# Redesigning a nanobody against a Rap1a immunity protein domain

The target is a Rap1a immunity protein domain-containing protein from Comamonadaceae.

Target sequence: MKHPPTLTHLFKTTAWLLATTLCTAHAMSLRELQALSQSEPQGENYANYYLAGVMEGAMEAHLKDARHGARPTLCLSGRAPPPTMARRLLDAELQRHPDVYEADMPVQLVLTNALAASYPCK

Starting nanobody, numbered sequentially along the chain: EVQLVESGGGLVQAGGSLRLSCAASGFDLEDGETTWYRQAPGKEREWVAAIGITDRIKYADSVKGRFTISRDNSKNTVYLQMNSLKPEDTAVYYCNVNIITTTFHMDEYWGQGTQVTVSS

The two are predicted to dock like this:
Amino acid sequence: MKHPPTLTHLFKTTAWLLATTLCTAHAMSLRELQALSQSEPQGENYANYYLAGVMEGAMEAHLKDARHGARPTLCLSGRAPPPTMARRLLDAELQRHPDVYEADMPVQLVLTNALAASYPCK
Amino acid sequence: EVQLVESGGGLVQAGGSLRLSCAASGFDLEDGETTWYRQAPGKEREWVAAIGITDRIKYADSVKGRFTISRDNSKNTVYLQMNSLKPEDTAVYYCNVNIITTTFHMDEYWGQGTQVTVSS
């Protein structure tokens, strides 16, 4: 009886390498967000959850830059927008600038611009 | 406390119409996604129509062109207008709402259901 090669060890190693490669972070595009939103009934909920996270991250990155002396472009006046505002801001920005945003543009860029437009500094 | 109350079900002849209502209390429907589900006896619950934040609307293929979902924010109510009803539409219809919280959690609420019976 020939010894079988232990494919379990190679499969585990390959699976880990493939998983790490497939998990490379990239910014979700407008096209990808729309595809998520149109999936199954829960897809819109998942898209809105993602948008809320992107908005929170953009606000935190902006506050960090301001603490390090960057000129502020976003002024919240002590009030954080609620999570549902992320979808509203995104949709409003896309309506306001129908010719500016291509489908492969990152959602984070669009939402960051939407925040600056809605919470300007004077 | 959150409540969802469905109403408007009943018995109707094939080709007829019904309008279902899902009235919410304890939160605003405009801040979440509302989905109508239905379940016929002996079958799995299936998705029918959904209306989300900023009035984004989806329909299952089996009801497109016959059913219309809408929301009235002043009454905090979602409607399902069902036209050209078929015996295959006979089911208990359920209202489902999902709302995203600031803690990266979705709160999910279900109504009690309303019976729709379409006679041939």

All structures and binding effects described here are computed predictions, not measurements.

## Trial 1: R56M

The change R56M, in the binder's CDR2 loop, is expected to reduce affinity. The arginine forms a salt bridge with target E44 and lies against target R87, despite their shared positive charge. With methionine, the binder cannot be placed reliably. The salt bridge is probably worth more than relief from that repulsion, and the starting sequence remains the working design.

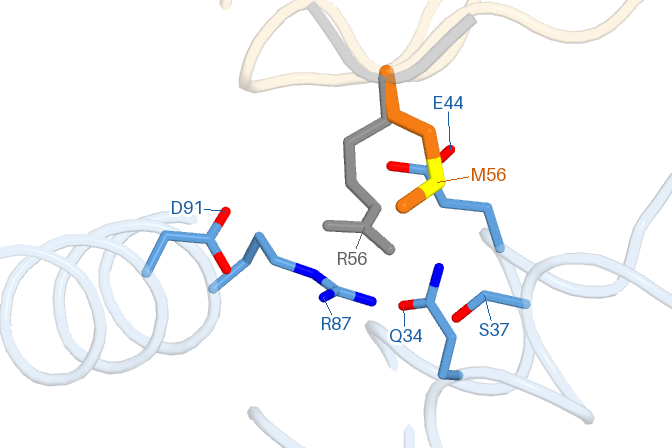
R56M, with the old side chain in gray, the new one in orange, and target residues including E44 and R87 in blue. The close-ups each come from a single predicted structure, whose polar contacts are dashed; a bond that most other predictions lack is treated as absent in the text.

## Trial 2: K58V

With K58V in CDR2, the modelled interface deteriorates. The lysine donates hydrogen bonds to the target backbone at S37, S39, E40 and P41, where a helix gives way to a loop. The variant has no dependable pose, plausibly because valine's short, nonpolar side chain can make none of these bonds.

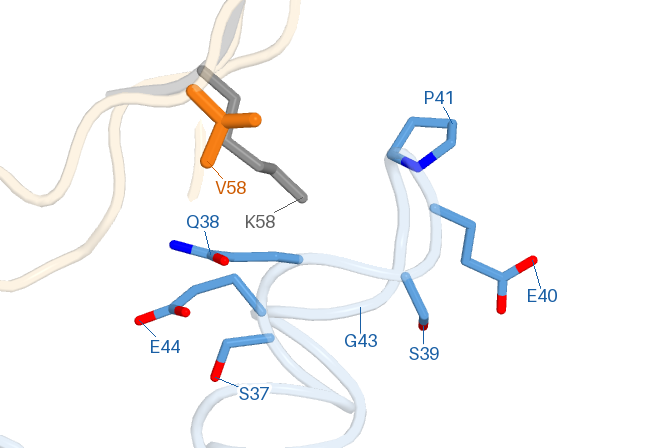
K58V beside target S37, S39, E40 and P41.

## Trial 3: N98D

The CDR3 change N98D comes out behind in the prediction. Binder N98 rests against target N45, whereas the aspartate variant has no clear placement. Since the two side chains are nearly the same shape, the likely difficulty is a negative charge at this part of the interface.

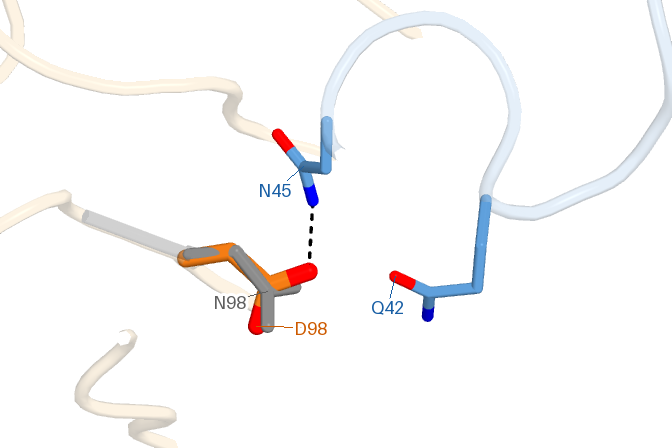
N98D with target Q42 and N45.

## Trial 4: I100L

With I100L in CDR3, the modelled interface improves. Leucine meets the same target residues as isoleucine: N48, Y49 and P83. Elsewhere, binder T103 gains contact with target A52, while hydrogen bonds from binder E33 to target N45 and from binder K58 to the target's P41 backbone disappear. Leucine's different branching may fit this surface better, though the contacts alone do not establish why. I100L enters the working design.

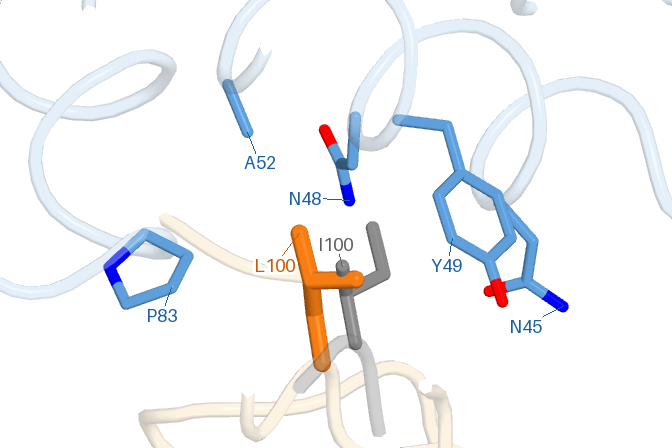
I100L among target N48, Y49, A52 and P83.

## Trial 5: D31S

D31S, in CDR1, is expected to reduce affinity. The aspartate forms a salt bridge with target R88, while serine only grazes target T84 and R88. The smaller, neutral side chain appears to give up both reach and charge attraction, so D31 stays.

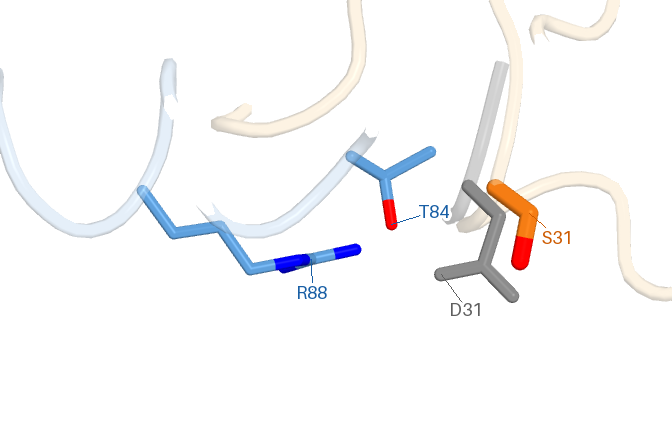
D31S near target T84 and R88.

## Trial 6: T54N

The prediction puts T54N, in CDR2, ahead. Threonine lies against target R88 and D91 and hydrogen-bonds to D91. Asparagine keeps the bond without that packing, and binder E33 gains contact with target N45. The amide may offer better bonding geometry, although the contacts give no clear explanation. The working design now carries T54N and I100L.

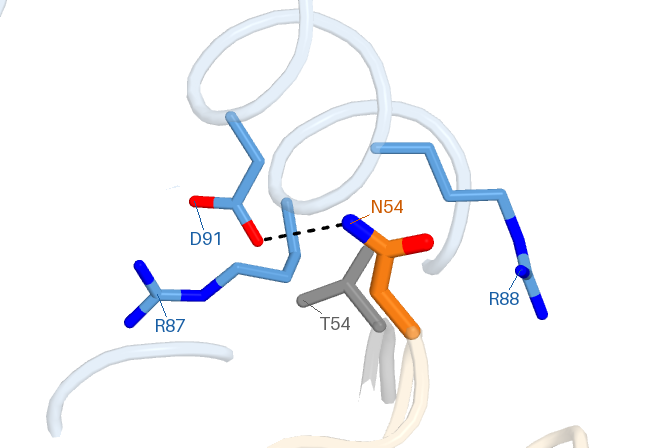
T54N facing target R87, R88 and D91.

## Trial 7: N54K

When the same position changes again, as N54K, the modelled interface deteriorates sharply. The asparagine that bonds to target D91 is gone, and no trustworthy pose emerges. Lysine could in principle pair with D91, but it may be too long, and it brings a positive charge toward target R87 and R88.

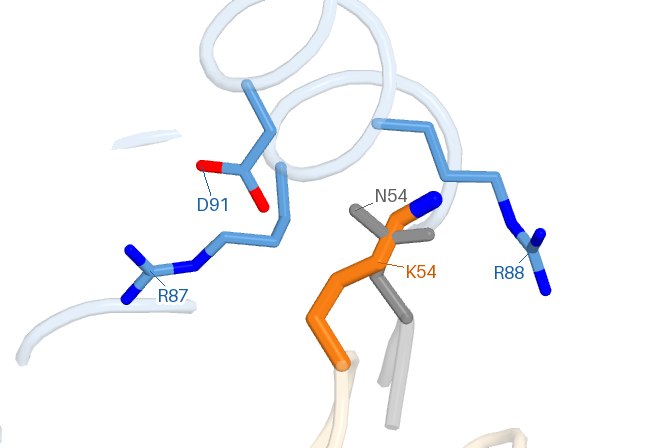
N54K alongside target R87, R88 and D91.

## Trial 8: R56L and L100W

Together, R56L in CDR2 and L100W in CDR3 come out far behind in the prediction. In the working design, binder R56 forms salt bridges with target E44 and D91 and a hydrogen bond with Q34, while binder L100 touches target Y49 and P83. The variant's placement is uncertain. Leucine cannot replace the polar interactions and tryptophan may crowd its site, but their separate costs are unknown.

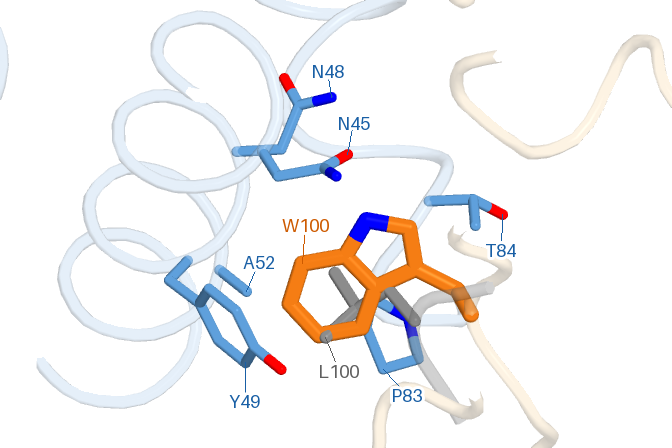
L100W with target N48, Y49, A52 and P83.

## Trial 9: F104L and M106L

The paired CDR3 changes F104L and M106L are expected to enhance affinity. Binder position 104 keeps its backbone hydrogen bond to target Y49, and leucine adds packing against Y49, A52 and P83. Binder L106 covers target N45 and Y49, as methionine does. Binder D31 and L100 also gain contact with target T84, and binder N98 bonds to target Q42, while binder K58 loses its bond to the target's S39 backbone.

The leucines may seat CDR3 more snugly on the target's helices, though neither can take the credit alone. Both join the working design.

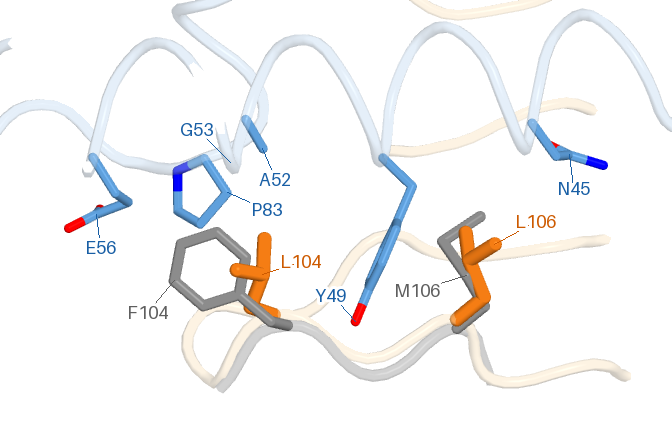
F104L and M106L beside target N45, Y49, A52 and P83.

## Trial 10: I53L and N54D

Combining I53L and N54D in CDR2 makes the modelled interface deteriorate greatly. Binder I53 spans target N48, T84, R87 and R88, whereas leucine reaches only N48 and T84. Binder D54 gains a salt bridge with target R88, but trades the hydrogen bond to target D91 for a close approach of like charges. Binder E30 loses its backbone bond to target R88, and binder D31 leaves target T84. Lost packing and repulsion could both contribute, and neither change is kept.

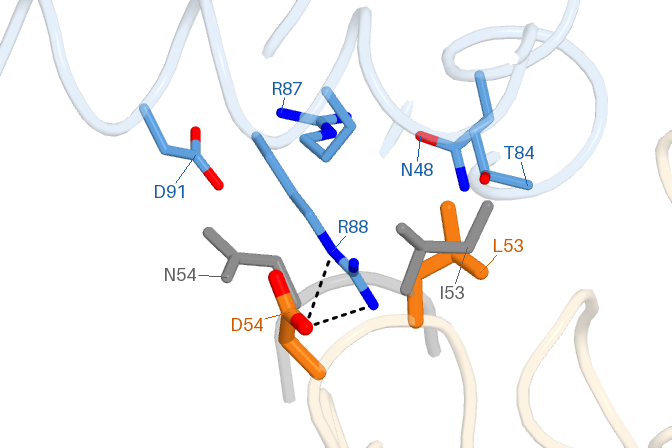
I53L and N54D with target N48, T84, R87, R88 and D91.

## Trial 11: D31T and L106Q

D31T in CDR1, together with L106Q in CDR3, is expected to reduce affinity. Threonine preserves the contact with target T84. Glutamine exchanges leucine's packing against target N45 and Y49 for a hydrogen bond to the N45 backbone. Binder N54 gains a bond to target R88, but binder E30 loses its own, and binder Y37 and N98 lose theirs to target Q42. Reduced packing at 106 is a plausible cause, although it is not tested alone.

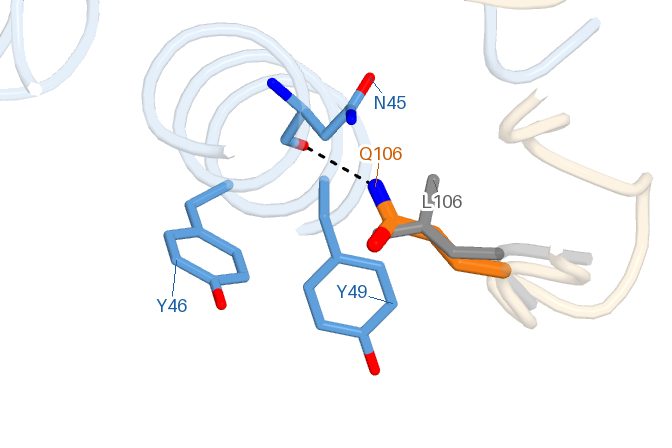
L106Q near target N45, Y46 and Y49.

## Trial 12: L100Q

L100Q falls far behind the working design in the prediction. Leucine sits among target N48, Y49, P83 and T84, and glutamine retains only Y49 and P83. Binder D31 shifts from target T84 to a salt bridge with R88, and binder T103 bonds to target E56. Meanwhile, binder I53 loses contact with target N48, and binder N98 its bond to target Q42. A polar amide seems poorly suited to this partly hydrophobic site.

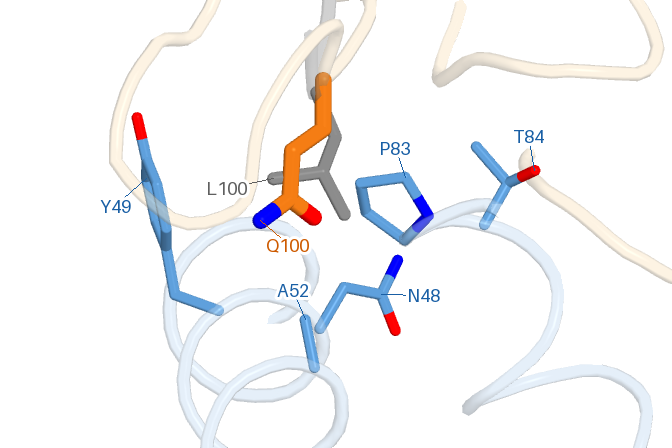
L100Q among target N48, Y49, P83 and T84.

## Trial 13: R56S

A large reduction in affinity is expected from R56S. The arginine forms salt bridges with target E44 and D91, and with serine the binder finds no convincing position. Methionine and serine differ widely, yet each comes out behind here, which suggests that arginine's combination of length and positive charge matters.

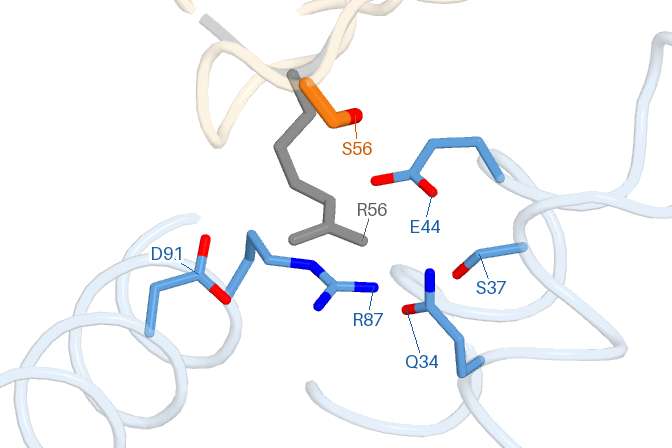
R56S laid onto the earlier design's pose, with target E44, R87 and D91.

## Trial 14: L106Y

L106Y comes out about level in the prediction. Tyrosine preserves the packing against target N45 and Y49 and adds a hydrogen bond to the N45 backbone. However, binder Y37 loses contact with target P41, and binder N98 loses its interactions with target Q42 and N45. The gains and losses may cancel, and the working design keeps L106.

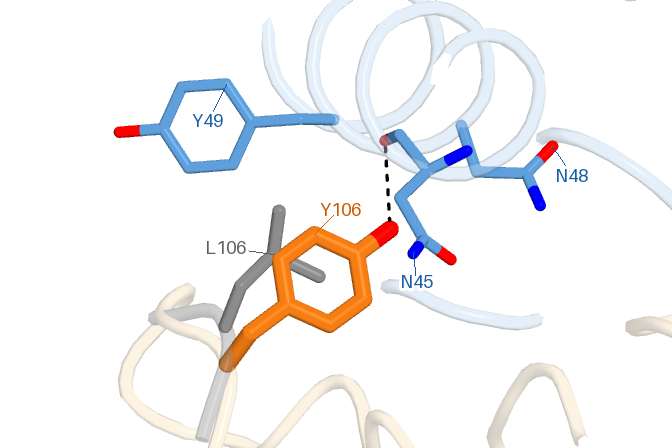
L106Y beside target N45, N48 and Y49.

## Trial 15: L100K

The modelled interface deteriorates severely with L100K. Leucine nestles against target N48, Y49, P83 and T84, while the lysine variant cannot be positioned with confidence. Shielding a charge from water beside the tyrosine and proline rings is probably costly, consistent with the result for polar glutamine.

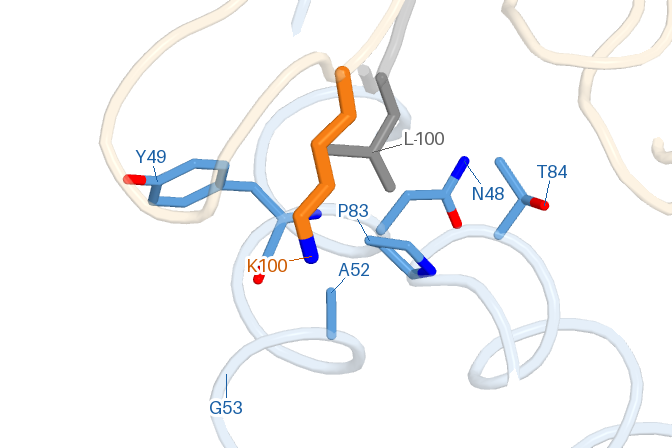
L100K laid onto the earlier design's pose, with target N48, Y49, P83 and T84.

## Trial 16: I53F

The CDR2 change I53F is expected to reduce affinity substantially. Isoleucine fits against target N48, T84, R87 and R88, but phenylalanine leaves the binding arrangement unresolved. Both are hydrophobic, so the size and shape of the rigid ring are the likelier problem.

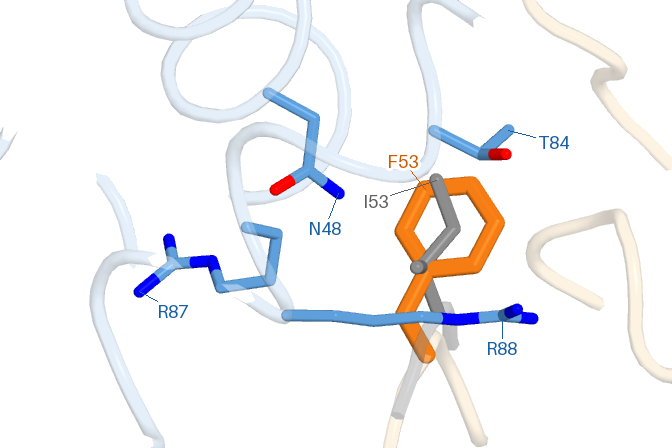
I53F facing target N48, T84, R87 and R88.

## Trial 17: I53V and K58H

The CDR2 pair I53V and K58H comes out far behind in the prediction. The binder adopts a different pose, in which V53 only brushes target R88. Binder H58 lies against target P83 and T84, whereas lysine bonds to the target backbone at S37 and E40. Shortening either side chain could undermine the earlier arrangement, and the working design stays as it is.

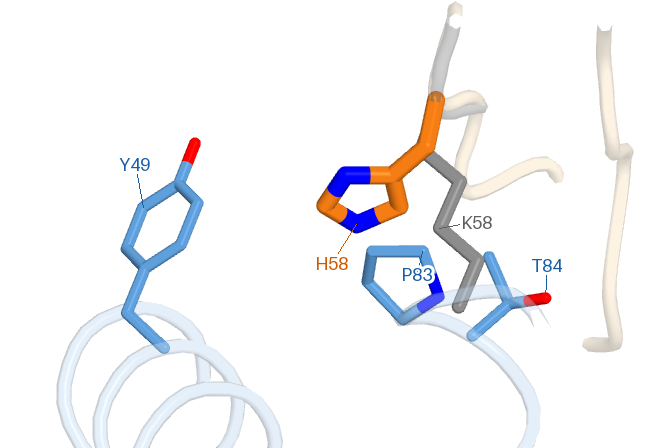
K58H with the old binder laid onto the new pose, showing target Y49, P83 and T84.

## The resulting design

The best design is the one from trial 9, carrying T54N, I100L, F104L and M106L. It comes out far ahead of the starting nanobody in the prediction, and its interface is modelled with confidence.

Final sequence: EVQLVESGGGLVQAGGSLRLSCAASGFDLEDGETTWYRQAPGKEREWVAAIGINDRIKYADSVKGRFTISRDNSKNTVYLQMNSLKPEDTAVYYCNVNILTTTLHLDEYWGQGTQVTVSS

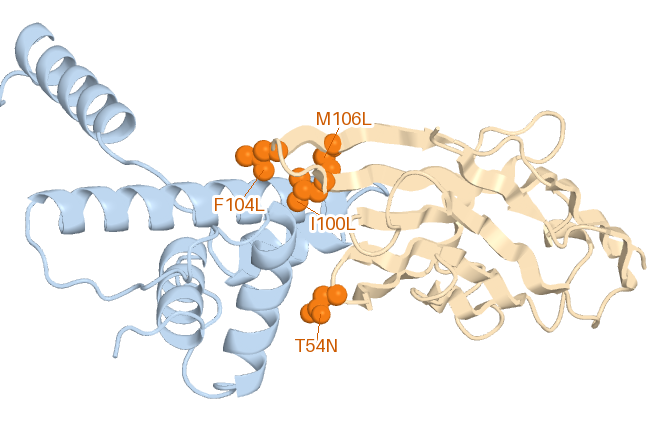
The whole final complex, with the target in pale blue, the binder in pale orange and the side chains that differ from the start as orange spheres.

## What this target wants from a binder

The predictions favor medium-sized hydrophobic side chains in CDR3, against the helical surface around target Y49, A52 and P83. Leucine is the best residue tried at binder position 100, where glutamine and lysine fare much worse. Leucines at 104 and 106 are favored as a pair, and 106 also accepts tyrosine, which preserves the packing. At binder position 98, neutral asparagine is preferred to aspartate.

In CDR2, the predictions favor long, positive side chains at 56 and 58: arginine to pair with target E44 and D91, and lysine to reach the target backbone at S37 and E40. Binder position 53 does best with isoleucine. Phenylalanine is strongly disfavored there, while leucine and valine appear only in unfavorable pairs. Position 54 does best with asparagine, a neutral hydrogen-bond partner for target D91. Charge at 54 seems best avoided, perhaps because target R88 and D91 present opposite charges close together, though aspartate is tested only alongside another change.

In CDR1, the predictions favor keeping binder D31 near target T84 and R88. Across the interface, a new hydrogen bond or salt bridge does not ensure better predicted affinity when existing packing is lost.